# Recognizing a mixed acidic and nonpolar surface on a DUF2958 protein

A surface that mixes carboxylates with hydrocarbon poses a problem for any binder: nonpolar groups gain from being covered, while charged groups give up their water only at a cost. The target here, a DUF2958 domain-containing protein from Anaerolineae, presented such a surface, with glutamates scattered among aromatic and aliphatic side chains.

Target sequence, possibly a single domain of the protein: MDMLAQVKFFTPDSNWTWYATKFDGQDIFFGLVAGLEVELGYFSLSELQEVRGPWGLPIERDLHFEPQTLRVLIKKHKHERLRQISCSKLKMK

Starting binder, a helical miniprotein of 86 residues: NILEEMLNSPEFQYRYKQLSPKRRKEFEKVKKEIEKKWKEIEKEPDVLKKIDMLEEFLLEQRKKYPQFFIIFSILLYLLRRIRAAQ

In silico complex, binder last:
Amino acid sequence: MDMLAQVKFFTPDSNWTWYATKFDGQDIFFGLVAGLEVELGYFSLSELQEVRGPWGLPIERDLHFEPQTLRVLIKKHKHERLRQISCSKLKMK
Amino acid sequence: NILEEMLNSPEFQYRYKQLSPKRRKEFEKVKKEIEKKWKEIEKEPDVLKKIDMLEEFLLEQRKKYPQFFIIFSILLYLLRRIRAAQ
Repeated sequence: MDMLAQVKFFTPDSNWTWYATKFDGQDIFFGLVAGLEVELGYFSLSELQEVRGPWGLPIERDLHFEPQTLRVLIKKHKHERLRQISCSKLKMK
Repeated sequence: NILEEMLNSPEFQYRYKQLSPKRRKEFEKVKKEIEKKWKEIEKEPDVLKKIDMLEEFLLEQRKKYPQFFIIFSILLYLLRRIRAAQ
């Protein structure tokens, strides 16, 4: 089954993104986390509300996010990470 | 020891210090579970096997405690860096 992400959260002062396909009505989402890795999992609304990035900014919801399948989002974020690794090697000076 | 290095890291401490008093108290119970498991894992003589066993346990714990997803993700990241340095 190719689940559809309905909600996106992101760090405005870092590079973490969360996509939610399910919510238990209280605290727990299921979806995709593009943070240190790109992976599926359960994550918590209350944890997201606690987090502040390196410049003290809270996590924000992307109000312009259009629903998209987890398959497409996983592919996008894994591709972007491979490209970033290549650019880092070129910028080693 | 591996676990001690991760728990004293600046990456872990940064997120740990952001926890509310309630969440920090809750996480201390989870930390005791990790420390207990690590005492079992330390009996393994092969360093890479120790790392694999700890990684498997941390993945299980992250699933069990979604309210600590980010902090476990940091621990897993650090452990993978330690593996790469072997």

The structures and binding effects described here, however plausible, were all computed rather than measured. Each trial made one substitution in the reference, meaning the best design up to that point.

## The salt bridges

The first trial, R62L, replaced an arginine in the binder's fourth helix that formed a salt bridge with target Glu39. When it was modeled, the complex was destabilized. Leucine only grazed Glu39, and a new hydrogen bond to that glutamate from binder Ser73 apparently could not replace the charge pair.

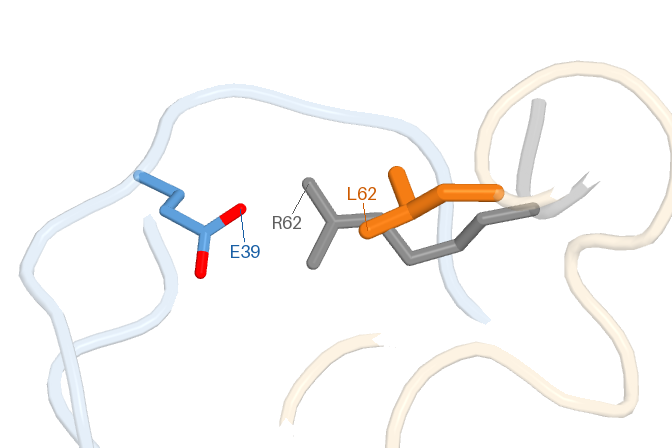
R62L beside target Glu39, with the old side chain in gray, the new one in orange and the target in blue. Only one of the repeated predictions is pictured each time, with dashes for its possible hydrogen bonds; the text counts only contacts that most of the models share.

R15K altered a residue of the binder's second helix that paired with target Glu47 and Glu50 and lay against Val51. It was likely a setback. Lysine kept the charge but held no steady contact, perhaps because it lacked the reach and broad face of arginine's guanidinium group.

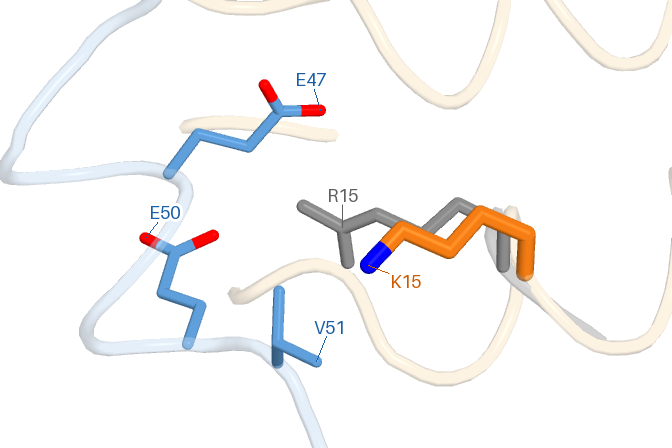
R15K with target Glu47, Glu50 and Val51.

## The fifth helix and the target's strands

F69V changed a binder phenylalanine that rested on target Val33 and Phe43 and hydrogen-bonded through its backbone to Glu47. Predicted binding was severely impaired. The backbone bond survived, but the nonpolar contacts vanished, suggesting that valine was too short to reach this patch.

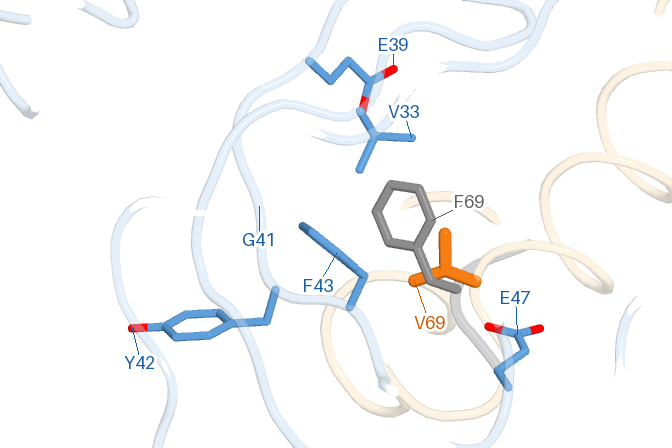
F69V with target Val33, Phe43, Glu47 and nearby strand residues.

S73W enlarged a binder serine that only brushed target Trp16, Leu36 and Glu39. In the model, the complex was strongly destabilized. The indole lay against Trp16, Gly35 and Leu36, but binder Ile70 lost its contact with Trp16. The large ring may have crowded its neighbors out of position.

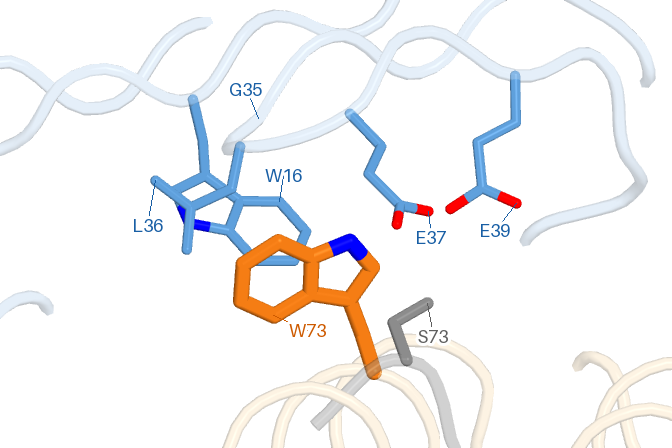
S73W with target Trp16, Gly35, Leu36, Glu37 and Glu39.

## The helix and loops bordering the strands

R15W returned to the binder arginine that met target Glu47, Glu50 and Val51. This was likely a step backward. Tryptophan kept the Val51 contact without the salt bridges. Together with the lysine result, this suggested that neither charge nor bulk alone could stand in for arginine.

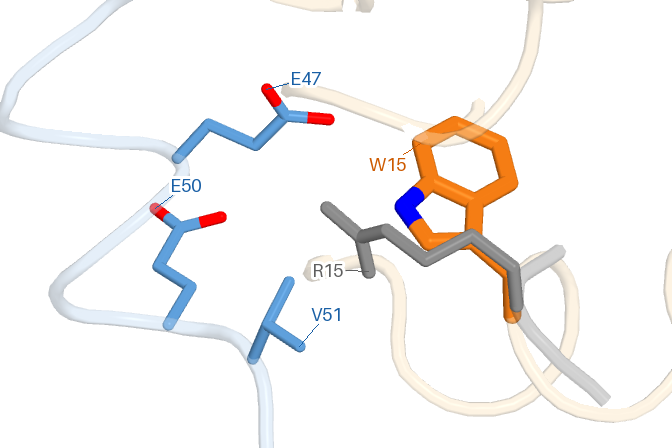
R15W with target Glu47, Glu50 and Val51.

S73Y put another aromatic ring in place of the binder serine near target Trp16, Leu36 and Glu39. Binding was predicted to weaken. Tyrosine nevertheless touched Trp16, Val33, Glu39 and the Gly35–Glu37 stretch, whose backbone it hydrogen-bonded. These contacts did not explain the result, though a cost of accommodating bulk would fit both aromatic variants.

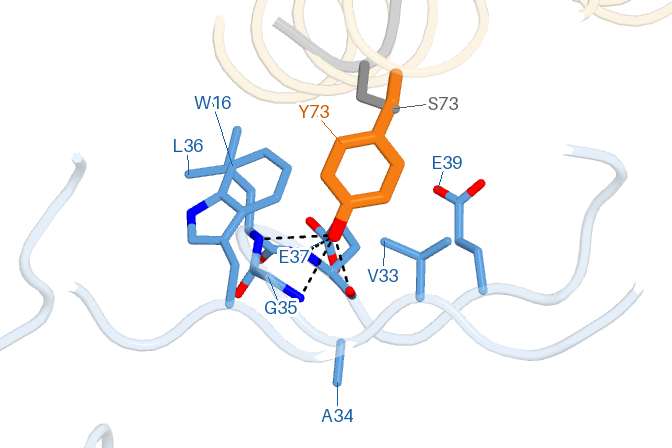
S73Y with target Trp16, Val33, Glu39 and the Ala34–Glu37 stretch.

R62A shortened the binder arginine paired with target Glu39. When this was modeled, the complex lost stability. Alanine made no lasting contact, and the salt bridge from binder Arg80 to target Glu37 also disappeared. As with leucine, the missing charge pair at Glu39 was a probable cause.

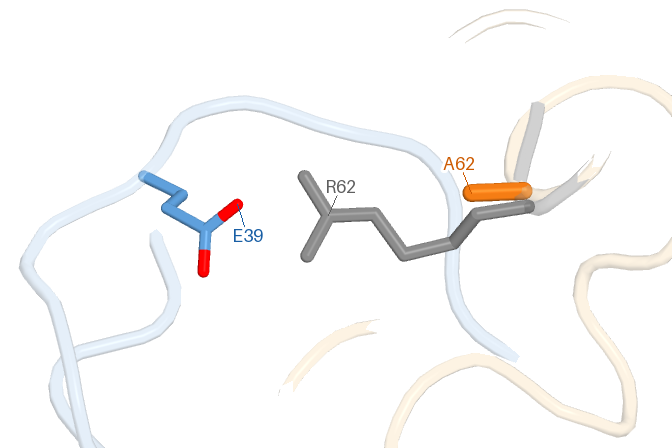
R62A beside target Glu39.

## The target's Arg52–Pro54 loop

Y14A removed a tyrosine in the binder's second helix that hydrogen-bonded to the backbone of target Arg52 and Gly53. It was likely a wash, and the reference was retained. Alanine did not engage the target, so the tyrosine's bonds seemed to bring little net benefit.

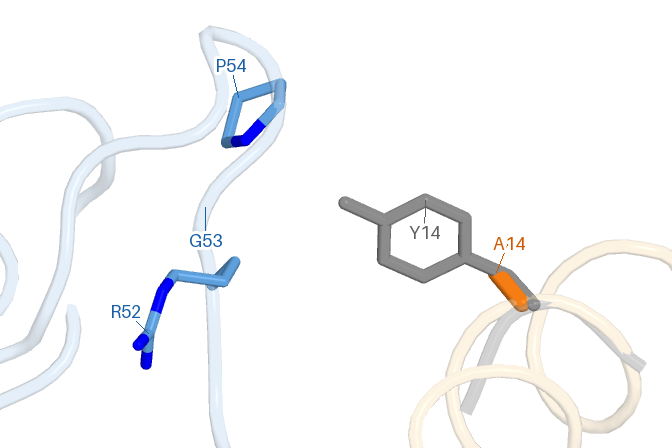
Y14A with target Arg52, Gly53 and Pro54.

Y14F took only the hydroxyl from the same tyrosine, the group suited to bonding with that backbone. Predicted binding improved, and this design became the reference. The ring now lay against target Gly53, plausibly keeping a useful nonpolar contact without the cost of stripping water from a hydroxyl.

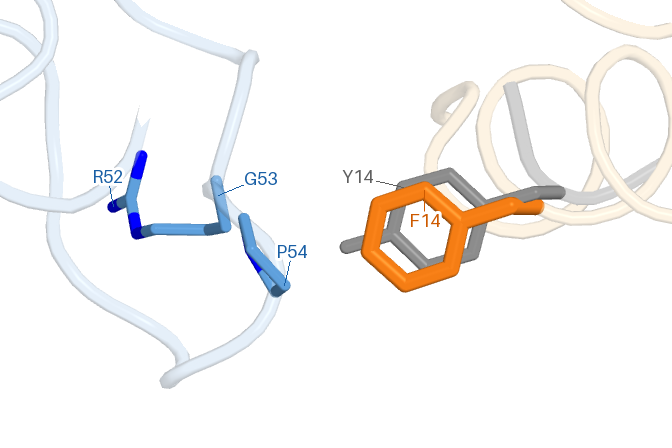
Y14F with target Arg52, Gly53 and Pro54.

F14S then exchanged the binder ring resting on target Gly53 for a small polar group. The modeled complex was destabilized. Serine found no stable contact, consistent with the phenyl ring having supplied something that small side chains could not.

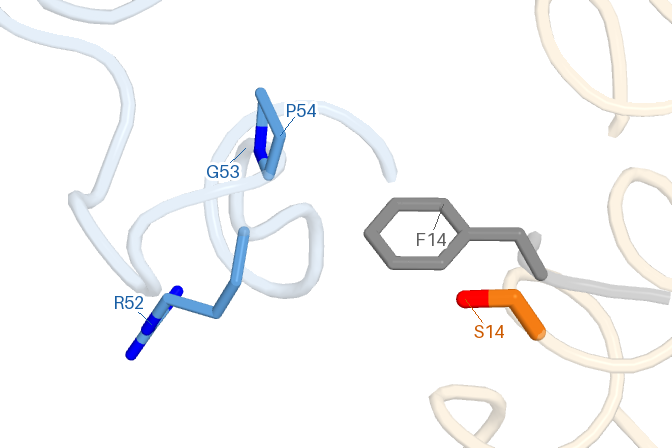
F14S with target Arg52, Gly53 and Pro54.

## The binder loop facing Glu47

F68W enlarged a binder loop residue that made only glancing contact with target Glu47. It was likely a setback. Tryptophan touched Glu47 no better, while binder Arg15 lost its salt bridge to Glu47, binder Ser20 let go of Glu50, and binder Arg23 took up Glu50. The ring seemed to disturb its surroundings without gaining a contact of its own.

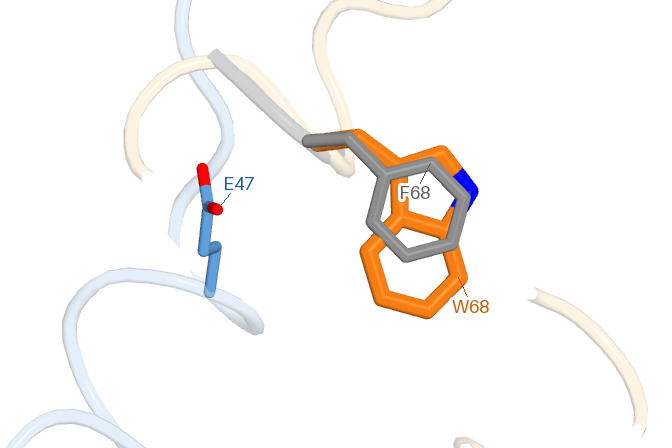
F68W beside target Glu47.

Q67F replaced the adjacent binder glutamine, which scarcely reached target Ser44 and Glu47. Binding was predicted to improve, and the reference now carried Y14F/Q67F. The ring settled against Ser44, Ser46, Glu47 and Glu50, probably covering the hydrocarbon portions of these polar residues. Binder Arg15 gave up its salt bridges, while binder Arg23 paired with Glu50 and binder Gln18 met Val51.

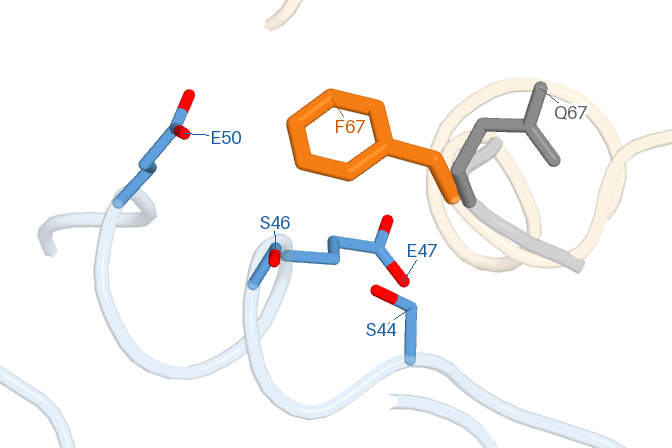
Q67F with target Ser44, Ser46, Glu47 and Glu50.

F68W was tried again on this reference, where binder Phe68 still only skirted target Glu47. When it was modeled, the complex was destabilized. Tryptophan remained peripheral, and binder Gln18 lost Val51. In neither background did the extra bulk find target surface to cover.

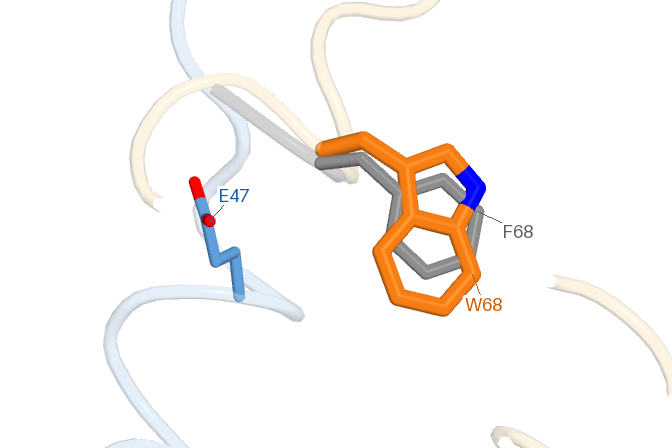
F68W beside target Glu47 in the Y14F/Q67F background.

## Along the fifth helix

Y77W changed a binder tyrosine lying against target Leu36. It likely made little difference and was not carried forward. Tryptophan made the same contact, suggesting that either ring covered the leucine adequately.

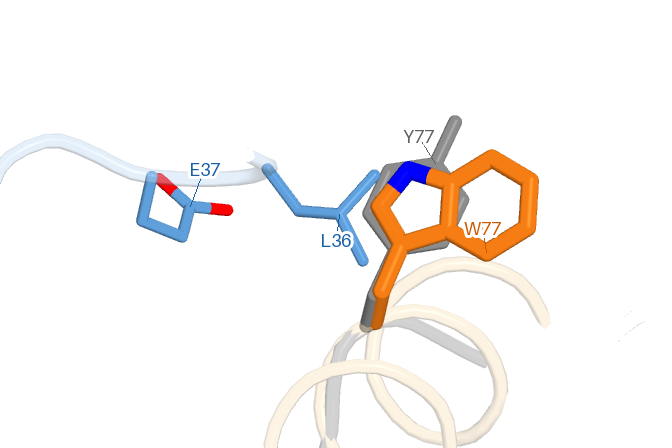
Y77W with target Leu36 and Glu37.

I70S replaced a binder isoleucine that nestled against target Trp16, Trp18, Glu47 and Val51 and bonded to Glu47 through its backbone. Predicted binding was impaired. Serine kept the backbone bond and the Trp16 contact and added a side-chain hydrogen bond to Glu47. That bond apparently did not repay the packing lost against Trp18, Glu47 and Val51.

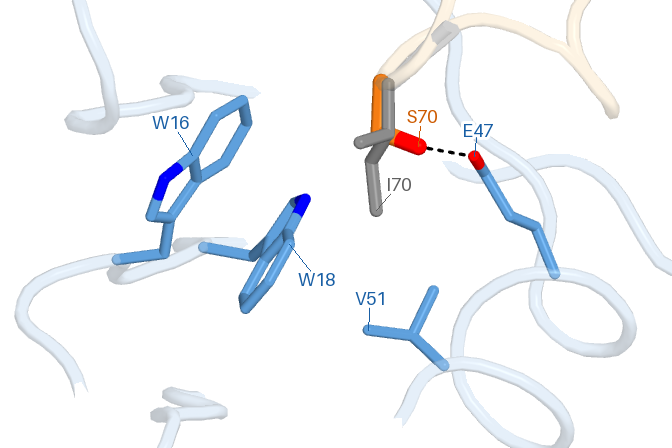
I70S with target Trp16, Trp18, Glu47 and Val51.

I74V trimmed a methyl group from a binder isoleucine touching target Leu36. The modeled complex was essentially unaffected, and the reference stood. Valine hardly reached Leu36, implying that this contact contributed little.

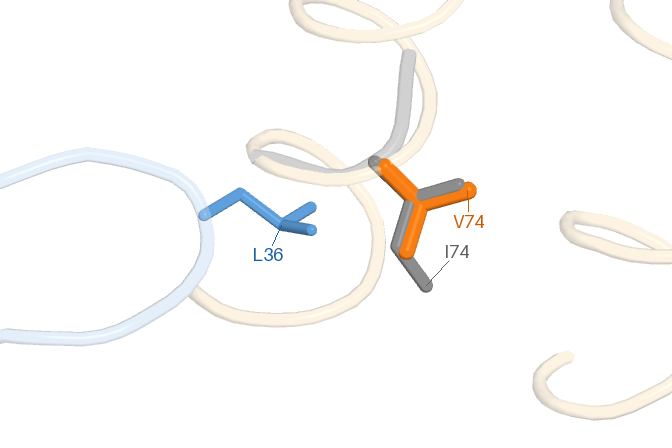
I74V beside target Leu36.

F69R put a charge in place of the binder ring seated on target Val33 and Phe43. It was likely a severe setback. No reliable bound arrangement emerged, so no new contacts could be assigned. Arginine was presumably a poor match for a nonpolar patch that valine had also failed to satisfy.

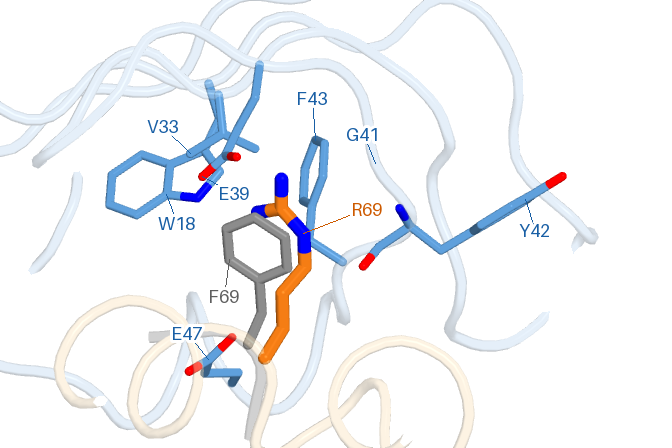
F69R laid onto the reference pose, with target Trp18, Val33, Glu39, Phe43 and Glu47 among the residues drawn.

## The interface as a whole

The best design carried Y14F/Q67F. Its predicted binding was far better than that of the starting binder, and its interface was modeled with confidence.

Final sequence: NILEEMLNSPEFQFRYKQLSPKRRKEFEKVKKEIEKKWKEIEKEPDVLKKIDMLEEFLLEQRKKYPFFFIIFSILLYLLRRIRAAQ

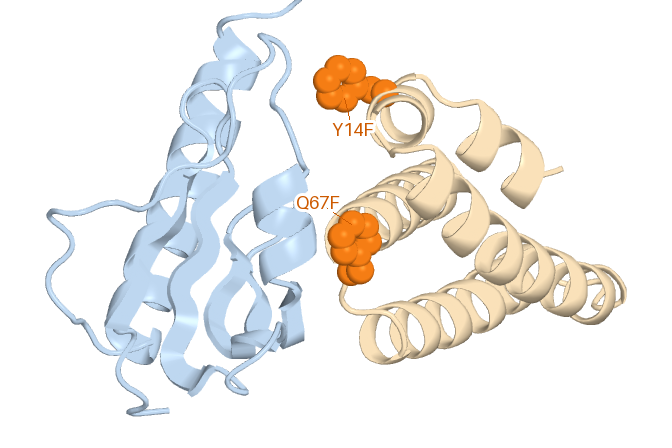
The final complex, with the target in pale blue, the binder in pale orange and the substituted side chains as orange spheres.

The predictions favored a nonpolar center, with a phenyl ring at binder position 69 on target Val33 and Phe43, and a branched aliphatic side chain at 70 against Trp16, Trp18 and Val51. They also favored phenylalanine at 67, across the target's Ser44–Glu50 stretch, and at 14, although that ring was not among the final model's steady contacts.

Around this center, arginine was preferred at binder position 62, opposite target Glu39. It was also preferred at 15, though that was tested only before Q67F displaced its salt bridges. Binder Arg23 and Arg80 paired with target Glu50 and Glu37, and binder Pro66 rested on Ile28, Tyr42 and Phe43, but none of these was varied. Positions 74 and 77, beside target Leu36, tolerated conservative changes.

The models disfavored a short or charged side chain at binder position 69, serine at 70, large aromatics at 73 and tryptophan at 68. Added hydrogen bonds were no guarantee of better predicted binding, and both gains came from replacing a polar side chain with a phenyl ring that could lie against the target.